# Nanobody design against a bS18 alanine N-acetyltransferase

The target is [ribosomal protein bS18]-alanine N-acetyltransferase from Rhodobacterales: MKPEKLANIHAAAFPKGRSWSTAEFRKMQDNPYTYLTTEEHGFAIWRSIANEAELLTIAVHPSQQNRGFGNSLMQNWMAQAAETANTAFLEVATNNASACKLYEKFGFLTVSLRKNYYAIEKGFIHAKLMRARLPFTHIQRAQ

The starting nanobody, numbered sequentially rather than by an antibody scheme: DVQLVESGGGLVQPGGSLRLSCAASESVFGGFFMAWYRQGPGEQRELVAVINSSGNTDYADSVKGRFTISRDNAKNMVYLLMSNLRPEDTAVYYCNRFWSDPWGQGTQVTVSS

Predicted starting complex, target first:
Amino acid sequence: MKPEKLANIHAAAFPKGRSWSTAEFRKMQDNPYTYLTTEEHGFAIWRSIANEAELLTIAVHPSQQNRGFGNSLMQNWMAQAAETANTAFLEVATNNASACKLYEKFGFLTVSLRKNYYAIEKGFIHAKLMRARLPFTHIQRAQ
Amino acid sequence: DVQLVESGGGLVQPGGSLRLSCAASESVFGGFFMAWYRQGPGEQRELVAVINSSGNTDYADSVKGRFTISRDNAKNMVYLLMSNLRPEDTAVYYCNRFWSDPWGQGTQVTVSS
Repeated sequence: MKPEKLANIHAAAFPKGRSWSTAEFRKMQDNPYTYLTTEEHGFAIWRSIANEAELLTIAVHPSQQNRGFGNSLMQNWMAQAAETANTAFLEVATNNASACKLYEKFGFLTVSLRKNYYAIEKGFIHAKLMRARLPFTHIQRAQ
Repeated sequence: DVQLVESGGGLVQPGGSLRLSCAASESVFGGFFMAWYRQGPGEQRELVAVINSSGNTDYADSVKGRFTISRDNAKNMVYLLMSNLRPEDTAVYYCNRFWSDPWGQGTQVTVSS
């Protein structure tokens, strides 16, 4: 997927937040230990260092959300990360309920809370640090 | 909100050594990757060394065998021991949680004869 398309999807998925430009996606793709997992309508950017991985961002075009592409992206990036890592991390704003539900479905559990971590126009939002084991076994997370 | 304060930079001769320190203000320090980055004059910020939550490390090819990252989770500190310094190591050095904002002020390292 070309940097221009990555920037388009990211801007559409985060219309009120900071979205990454085409130039930023090019620079990010040149960074060591950073990986890109793509599906037709979305992508995940993650990094892997030693035996640990971290999801940096995941985006699905808003016109295609709730059609399983987020699940597919999670499954695919976590499977790729499991080749070298046994643990995955991410940060998420505490008020992002849909993202939190997605991450919990894939075995992510909250391990820390960062108070007033994200600066916003009217103050701060807390962040969760979440952790999951790799590889993810979807069948054990069904209930 | 994490505050990161870098220190320990200075002027050093080629072949010399320095130890950089990074103090974090948040107790969540030990739950994250920590990294050292550097930015030379007119250059983009680049990753130098990284340490994961378990203490495992990795390095940019340009510094392997010369630099050592370490952490002290009890003190919320990250260190970078730089040995056999070269003029191309001249940069402002920053610690951070691997591309997250905000950045600290950094600490200047100058390698010059």

All structures and binding changes here come from computer predictions for each variant, not from measurements.

1. The first replacement, G30F in the nanobody's CDR1 loop, is expected to reduce affinity. G30 has no stable contact with the target, and with phenylalanine there the complex cannot be modelled with confidence. Glycine allows backbone angles that other residues resist, so the loop may depend on it for its shape. The starting sequence remains the working design.

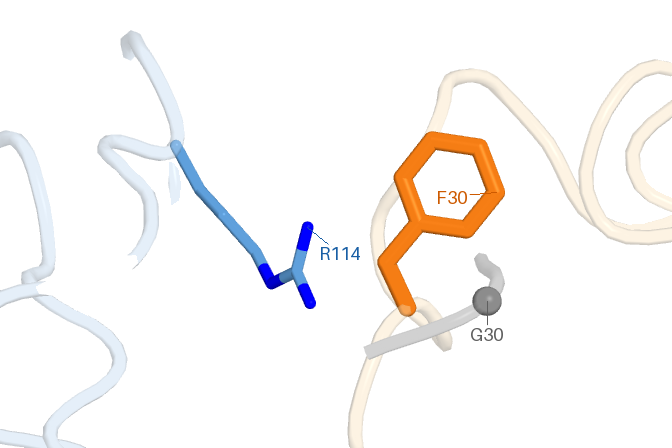
G30F near target R114, with the old side chain in gray, the new one in orange and the target's residues in blue. These views use one predicted model apiece and draw its polar contacts as dashes; the description keeps to bonds found in a majority of the models.

2. With D58V in CDR2, predicted binding is weaker. The nanobody's D58 lies against target Y33 and forms a hydrogen bond with it. Valine's side chain cannot make that bond, and the variant has no reliable placement on the target. This suggests that a polar group suits the spot beside the tyrosine, and D58 stays.

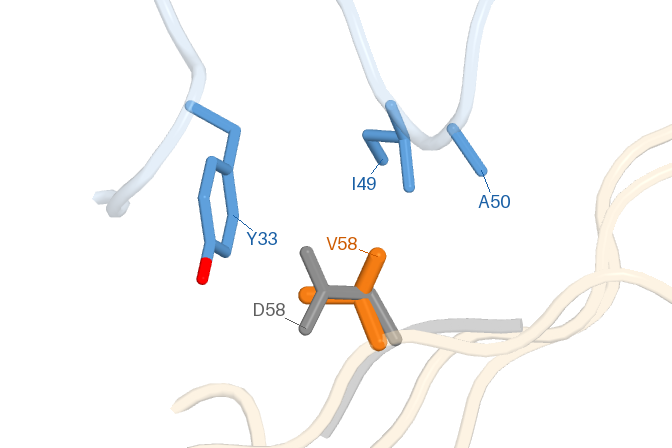
D58V with target Y33, I49 and A50.

3. At the same position, D58E leaves predicted affinity about the same. The longer glutamate lacks the hydrogen bond to target Y33, but it rests against that residue and reaches target I49. Elsewhere, the nanobody's W99 picks up a contact with target K27. The new packing may offset the missing bond, but without a clear gain the working design keeps aspartate.

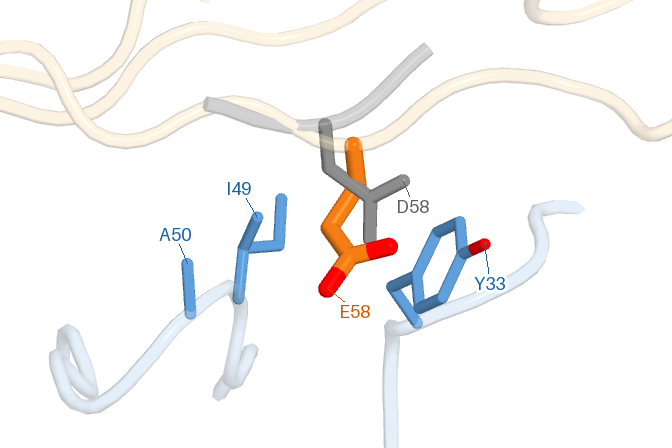
D58E beside target Y33, I49 and A50.

4. R97S, in CDR3, is predicted to destabilize the complex. The nanobody's R97 forms a salt bridge with target E91 and a backbone-mediated hydrogen bond with target R47, while sitting near the like charge of target R114. The serine variant yields no dependable structure of the complex. Serine is short and neutral, so the salt bridge is probably worth more than the nearby repulsion costs. R97 is retained.

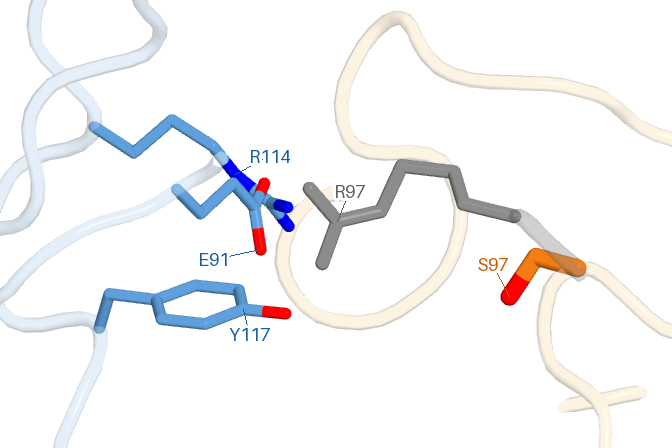
R97S with target E91, R114 and Y117.

5. Pairing F33Y in CDR1 with S54G in CDR2 is predicted to weaken binding. The nanobody's F33 nestles among target R47, I49, E52 and A53, and its S54 hydrogen-bonds to target E52. Tyrosine adds a hydroxyl in close quarters, while glycine removes one that was in use. Either could be responsible, and the variant's binding mode is too uncertain to say more. Neither is kept.

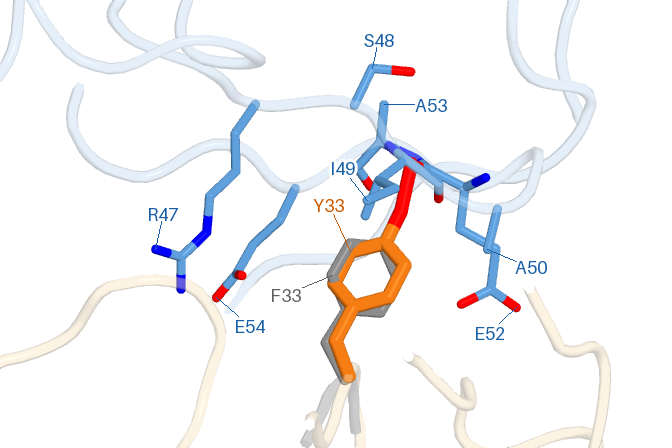
F33Y among target R47, I49, E52 and A53.

6. Predicted affinity decreases with V28I in CDR1. The nanobody's V28 only grazes target R114, and isoleucine is just one carbon larger, yet the model no longer settles on a trustworthy arrangement of the two proteins. The contacts do not explain this result. Valine stays.

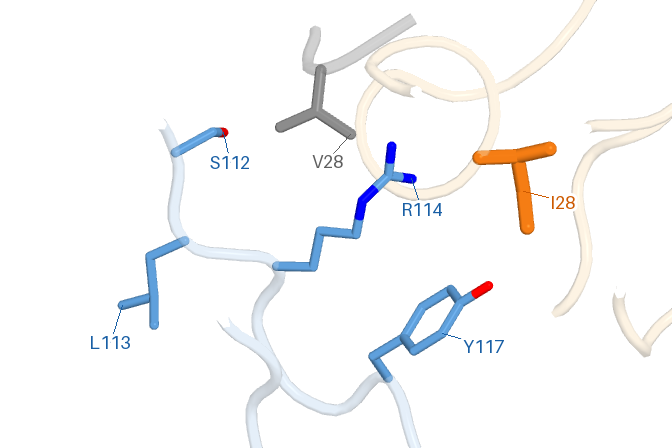
V28I, with the variant laid onto the earlier design's pose, near target S112, L113, R114 and Y117.

7. F32G in CDR1 and N52R in CDR2 together are expected to reduce affinity. The nanobody's F32 lies against target E91 and L129, and its N52 against target E52. Glycine gives up the ring's whole contact surface. Arginine could in principle pair with the glutamate, but may be too bulky here. The variant cannot be placed reliably, the two effects cannot be separated, and both replacements are dropped.

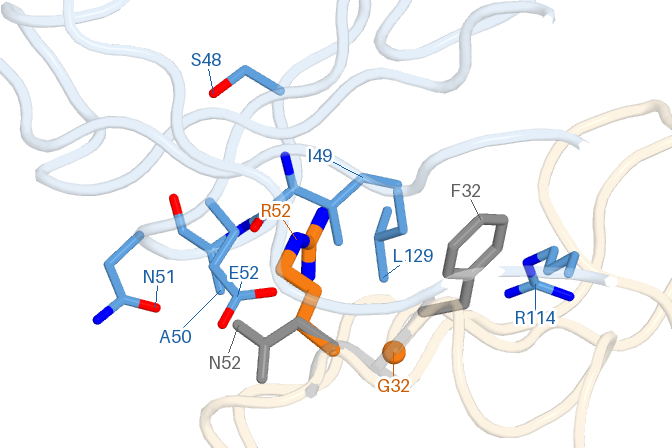
N52R and F32G, with the variant laid onto the earlier design's pose, near target I49, N51, E52, R114 and L129.

8. For F33T in CDR1, predicted binding is weaker. Threonine is much smaller than phenylalanine and is unlikely to span the patch formed by target R47, I49, E52 and A53. No convincing complex emerges. Because this replacement stands alone, it is direct evidence that the predictions depend on the nanobody's F33, which remains in place.

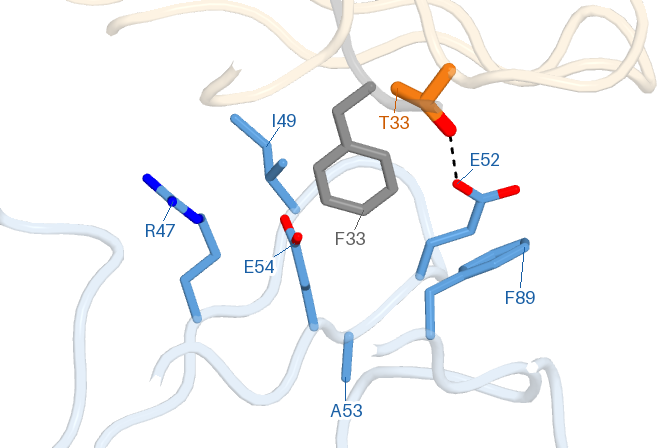
F33T with target R47, I49, E52, A53, E54 and F89.

9. Combining V28S and F33Y, both in CDR1, is predicted to destabilize the complex. Serine puts a small polar group where valine brushed target R114, and tyrosine again brings a hydroxyl to the patch around target I49. The variant's position on the target is unresolved. F33Y has now appeared in two weaker variants, but each time with a companion, so its own effect is uncertain. The working design is unchanged.

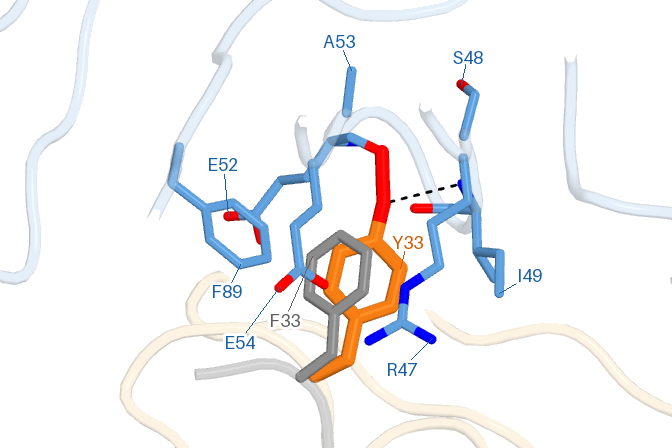
F33Y with target R47, I49, E52, E54 and F89.

10. With G31F in CDR1 and D101E in CDR3, predicted affinity increases sharply. The nanobody's G31 made only glancing contact with target F89, whereas F31 settles against target L129, a good hydrophobic partner for a ring. D101 skimmed target Y117, and E101 now sits near target E24, a like-charge pairing that would normally be unfavorable. The new packing is the more plausible source of the gain, but neither replacement is tested alone. Both enter the working design.

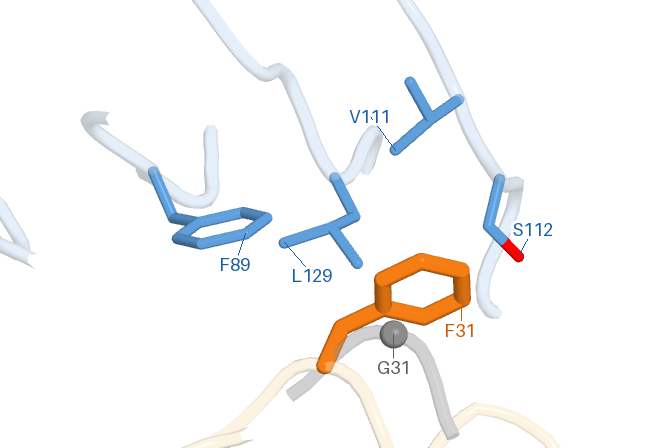
G31F with target F89, V111, S112 and L129.

11. F29E, in CDR1, is predicted to weaken binding greatly. The nanobody's F29 has no persistent contact with the target, so lost contacts do not account for this, and the glutamate variant gives no credible binding mode. A hydrophobic residue in this part of CDR1 often tucks into the nanobody itself. A charge there might disturb the loop that presents F31, F32 and F33. F29 is kept.

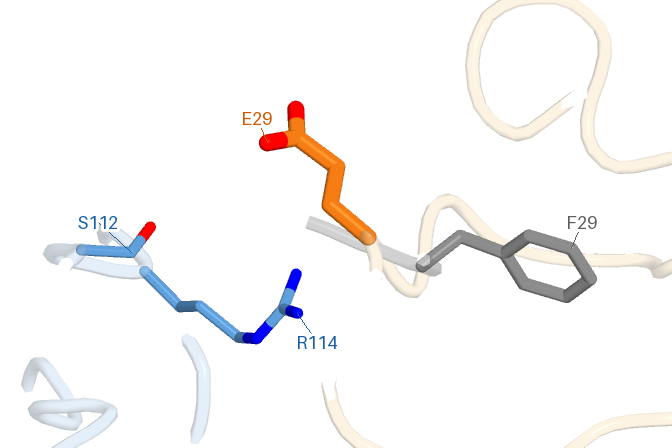
F29E near target S112 and R114.

12. The CDR3 replacement W99D is expected to enhance affinity. In the working design, the nanobody's W99 leans on target K27, M28 and N31, while D99 has no lasting contact with the target. Other contacts shift too: the nanobody's E26 gains a salt bridge with target R114, its F33 reaches target F89, and its R97 loses a hydrogen bond to target Y117. Removing the bulky tryptophan may let CDR1 seat more favorably. W99D is carried forward.

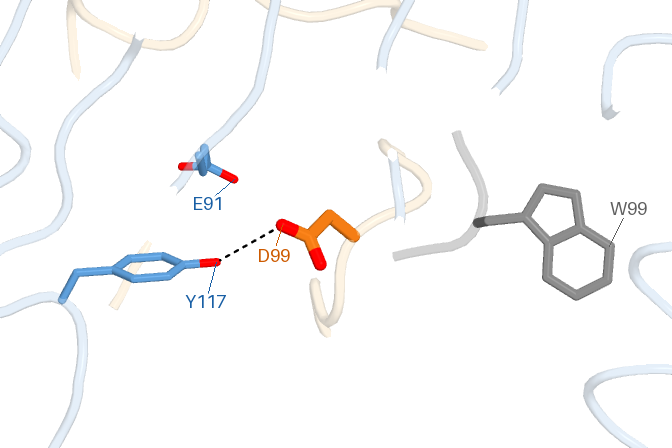
W99D, with the old binder laid onto the new pose, shown with target E91 and Y117.

13. Predicted affinity decreases with S53L in CDR2. The nanobody's S53 hydrogen-bonds to target E52 through both backbone and side chain. Leucine keeps only the backbone bond and adds packing against target F89. Hydrogen bonds appear from the nanobody's N56 to target N51 and from its R97 to target Y117. However, the nanobody's V28, F31 and F33 lose contact with target R114, V111 and F89, respectively. The missing hydroxyl and looser CDR1 packing seem to outweigh the gains, so serine stays.

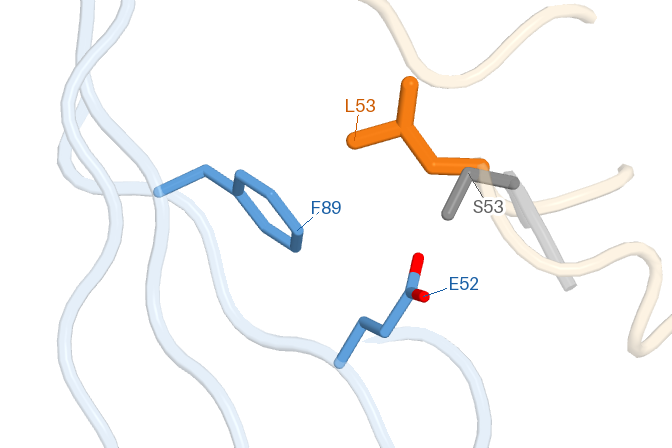
S53L with target E52 and F89.

14. G30F in CDR1, this time with N56R in CDR2, is expected to reduce affinity. Like glycine, the nanobody's F30 finds no steady partner on the target. Its R56 rests on target A50 just as asparagine did, and the added charge gains no salt bridge. The contacts offer no clear explanation. G30F was unfavorable alone in step 1 and may be again, which leaves the effect of N56R open. Neither is adopted.

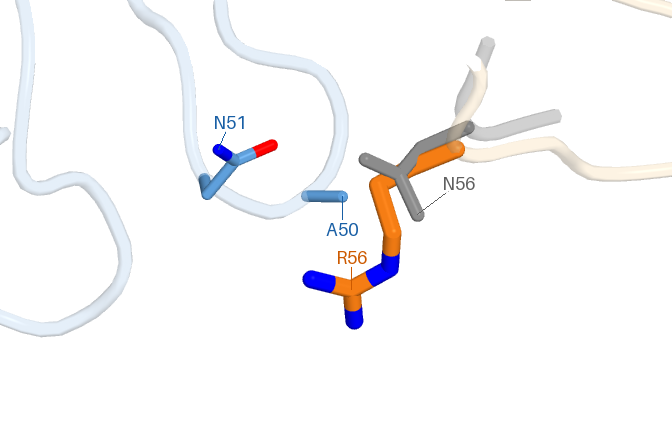
N56R beside target A50 and N51.

15. With N52Y and S54K in CDR2, predicted binding is much weaker. In the working design, the nanobody's N52 hydrogen-bonds to target N51 and the backbone of target I49, and lies against I49 and E52. Its S54 bonds to target E52 through backbone and side chain. The variant cannot be positioned with confidence. The larger residues probably disrupt this compact network, even though lysine's charge complements glutamate, but their separate effects are unknown. Both are discarded.

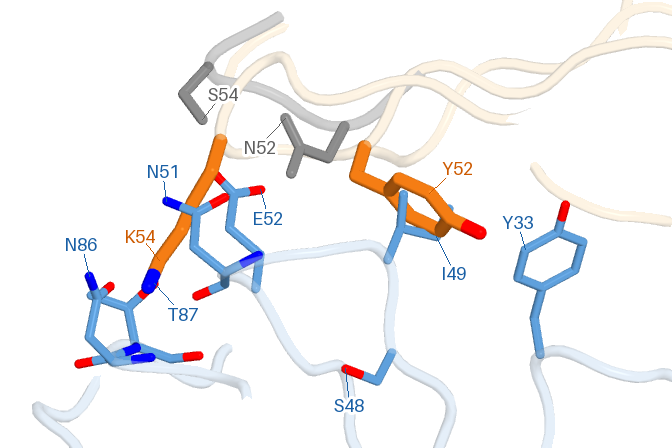
N52Y and S54K, with the variant laid onto the earlier design's pose, near target Y33, I49, N51 and E52.

The best design overall comes from step 12 and carries G31F, W99D and D101E. Its predicted binding is far stronger than that of the starting nanobody, and its interface is modelled with moderate confidence.

The final sequence: DVQLVESGGGLVQPGGSLRLSCAASESVFGFFFMAWYRQGPGEQRELVAVINSSGNTDYADSVKGRFTISRDNAKNMVYLLMSNLRPEDTAVYYCNRFDSEPWGQGTQVTVSS

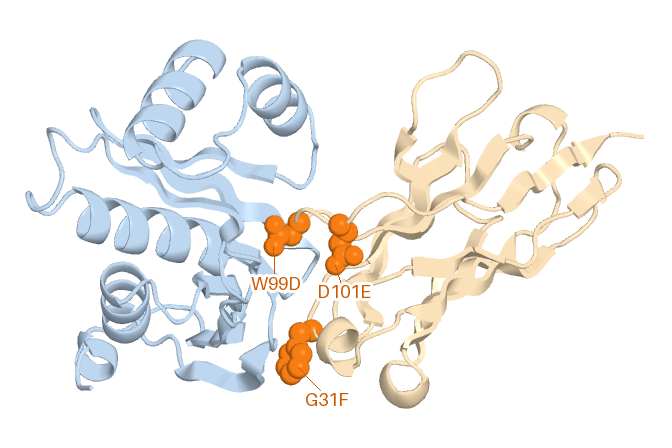
The whole final complex, with the target in pale blue, the nanobody in pale orange and the side chains that differ from the start as orange spheres.

Against this target, the predictions favor a run of aromatic side chains in CDR1, laid across the target's strands. The nanobody's F31 covers target V111, S112 and L129, and its F32 meets target E91, R114 and L129. Its F33 has the broadest footprint, spanning target R47, I49, E52, A53, E54 and F89. Alongside them, the nanobody's V28 rests on target R114 and L129, and its F98 in CDR3 on target R47.

In CDR2, the predictions favor small polar side chains. The nanobody's N52, S53 and S54 supply hydrogen bonds around target I49, N51 and E52. Position 58 accepts aspartate or glutamate beside target Y33, which the nanobody's L47 and V50 also touch. Two salt bridges complete the modelled interface, joining the nanobody's R97 to target E91 and its E26 to target R114.

The predictions argue against shrinking the nanobody's F33 or R97, placing valine at 58, or crowding positions 52 to 54 with large residues. They also favor leaving V28, F29 and G30 alone, although the latter two have no steady contact with the target. Bulk that touches the target is not always useful either: at position 99, an aspartate that stays clear of it is predicted to serve better than a tryptophan that leans on it.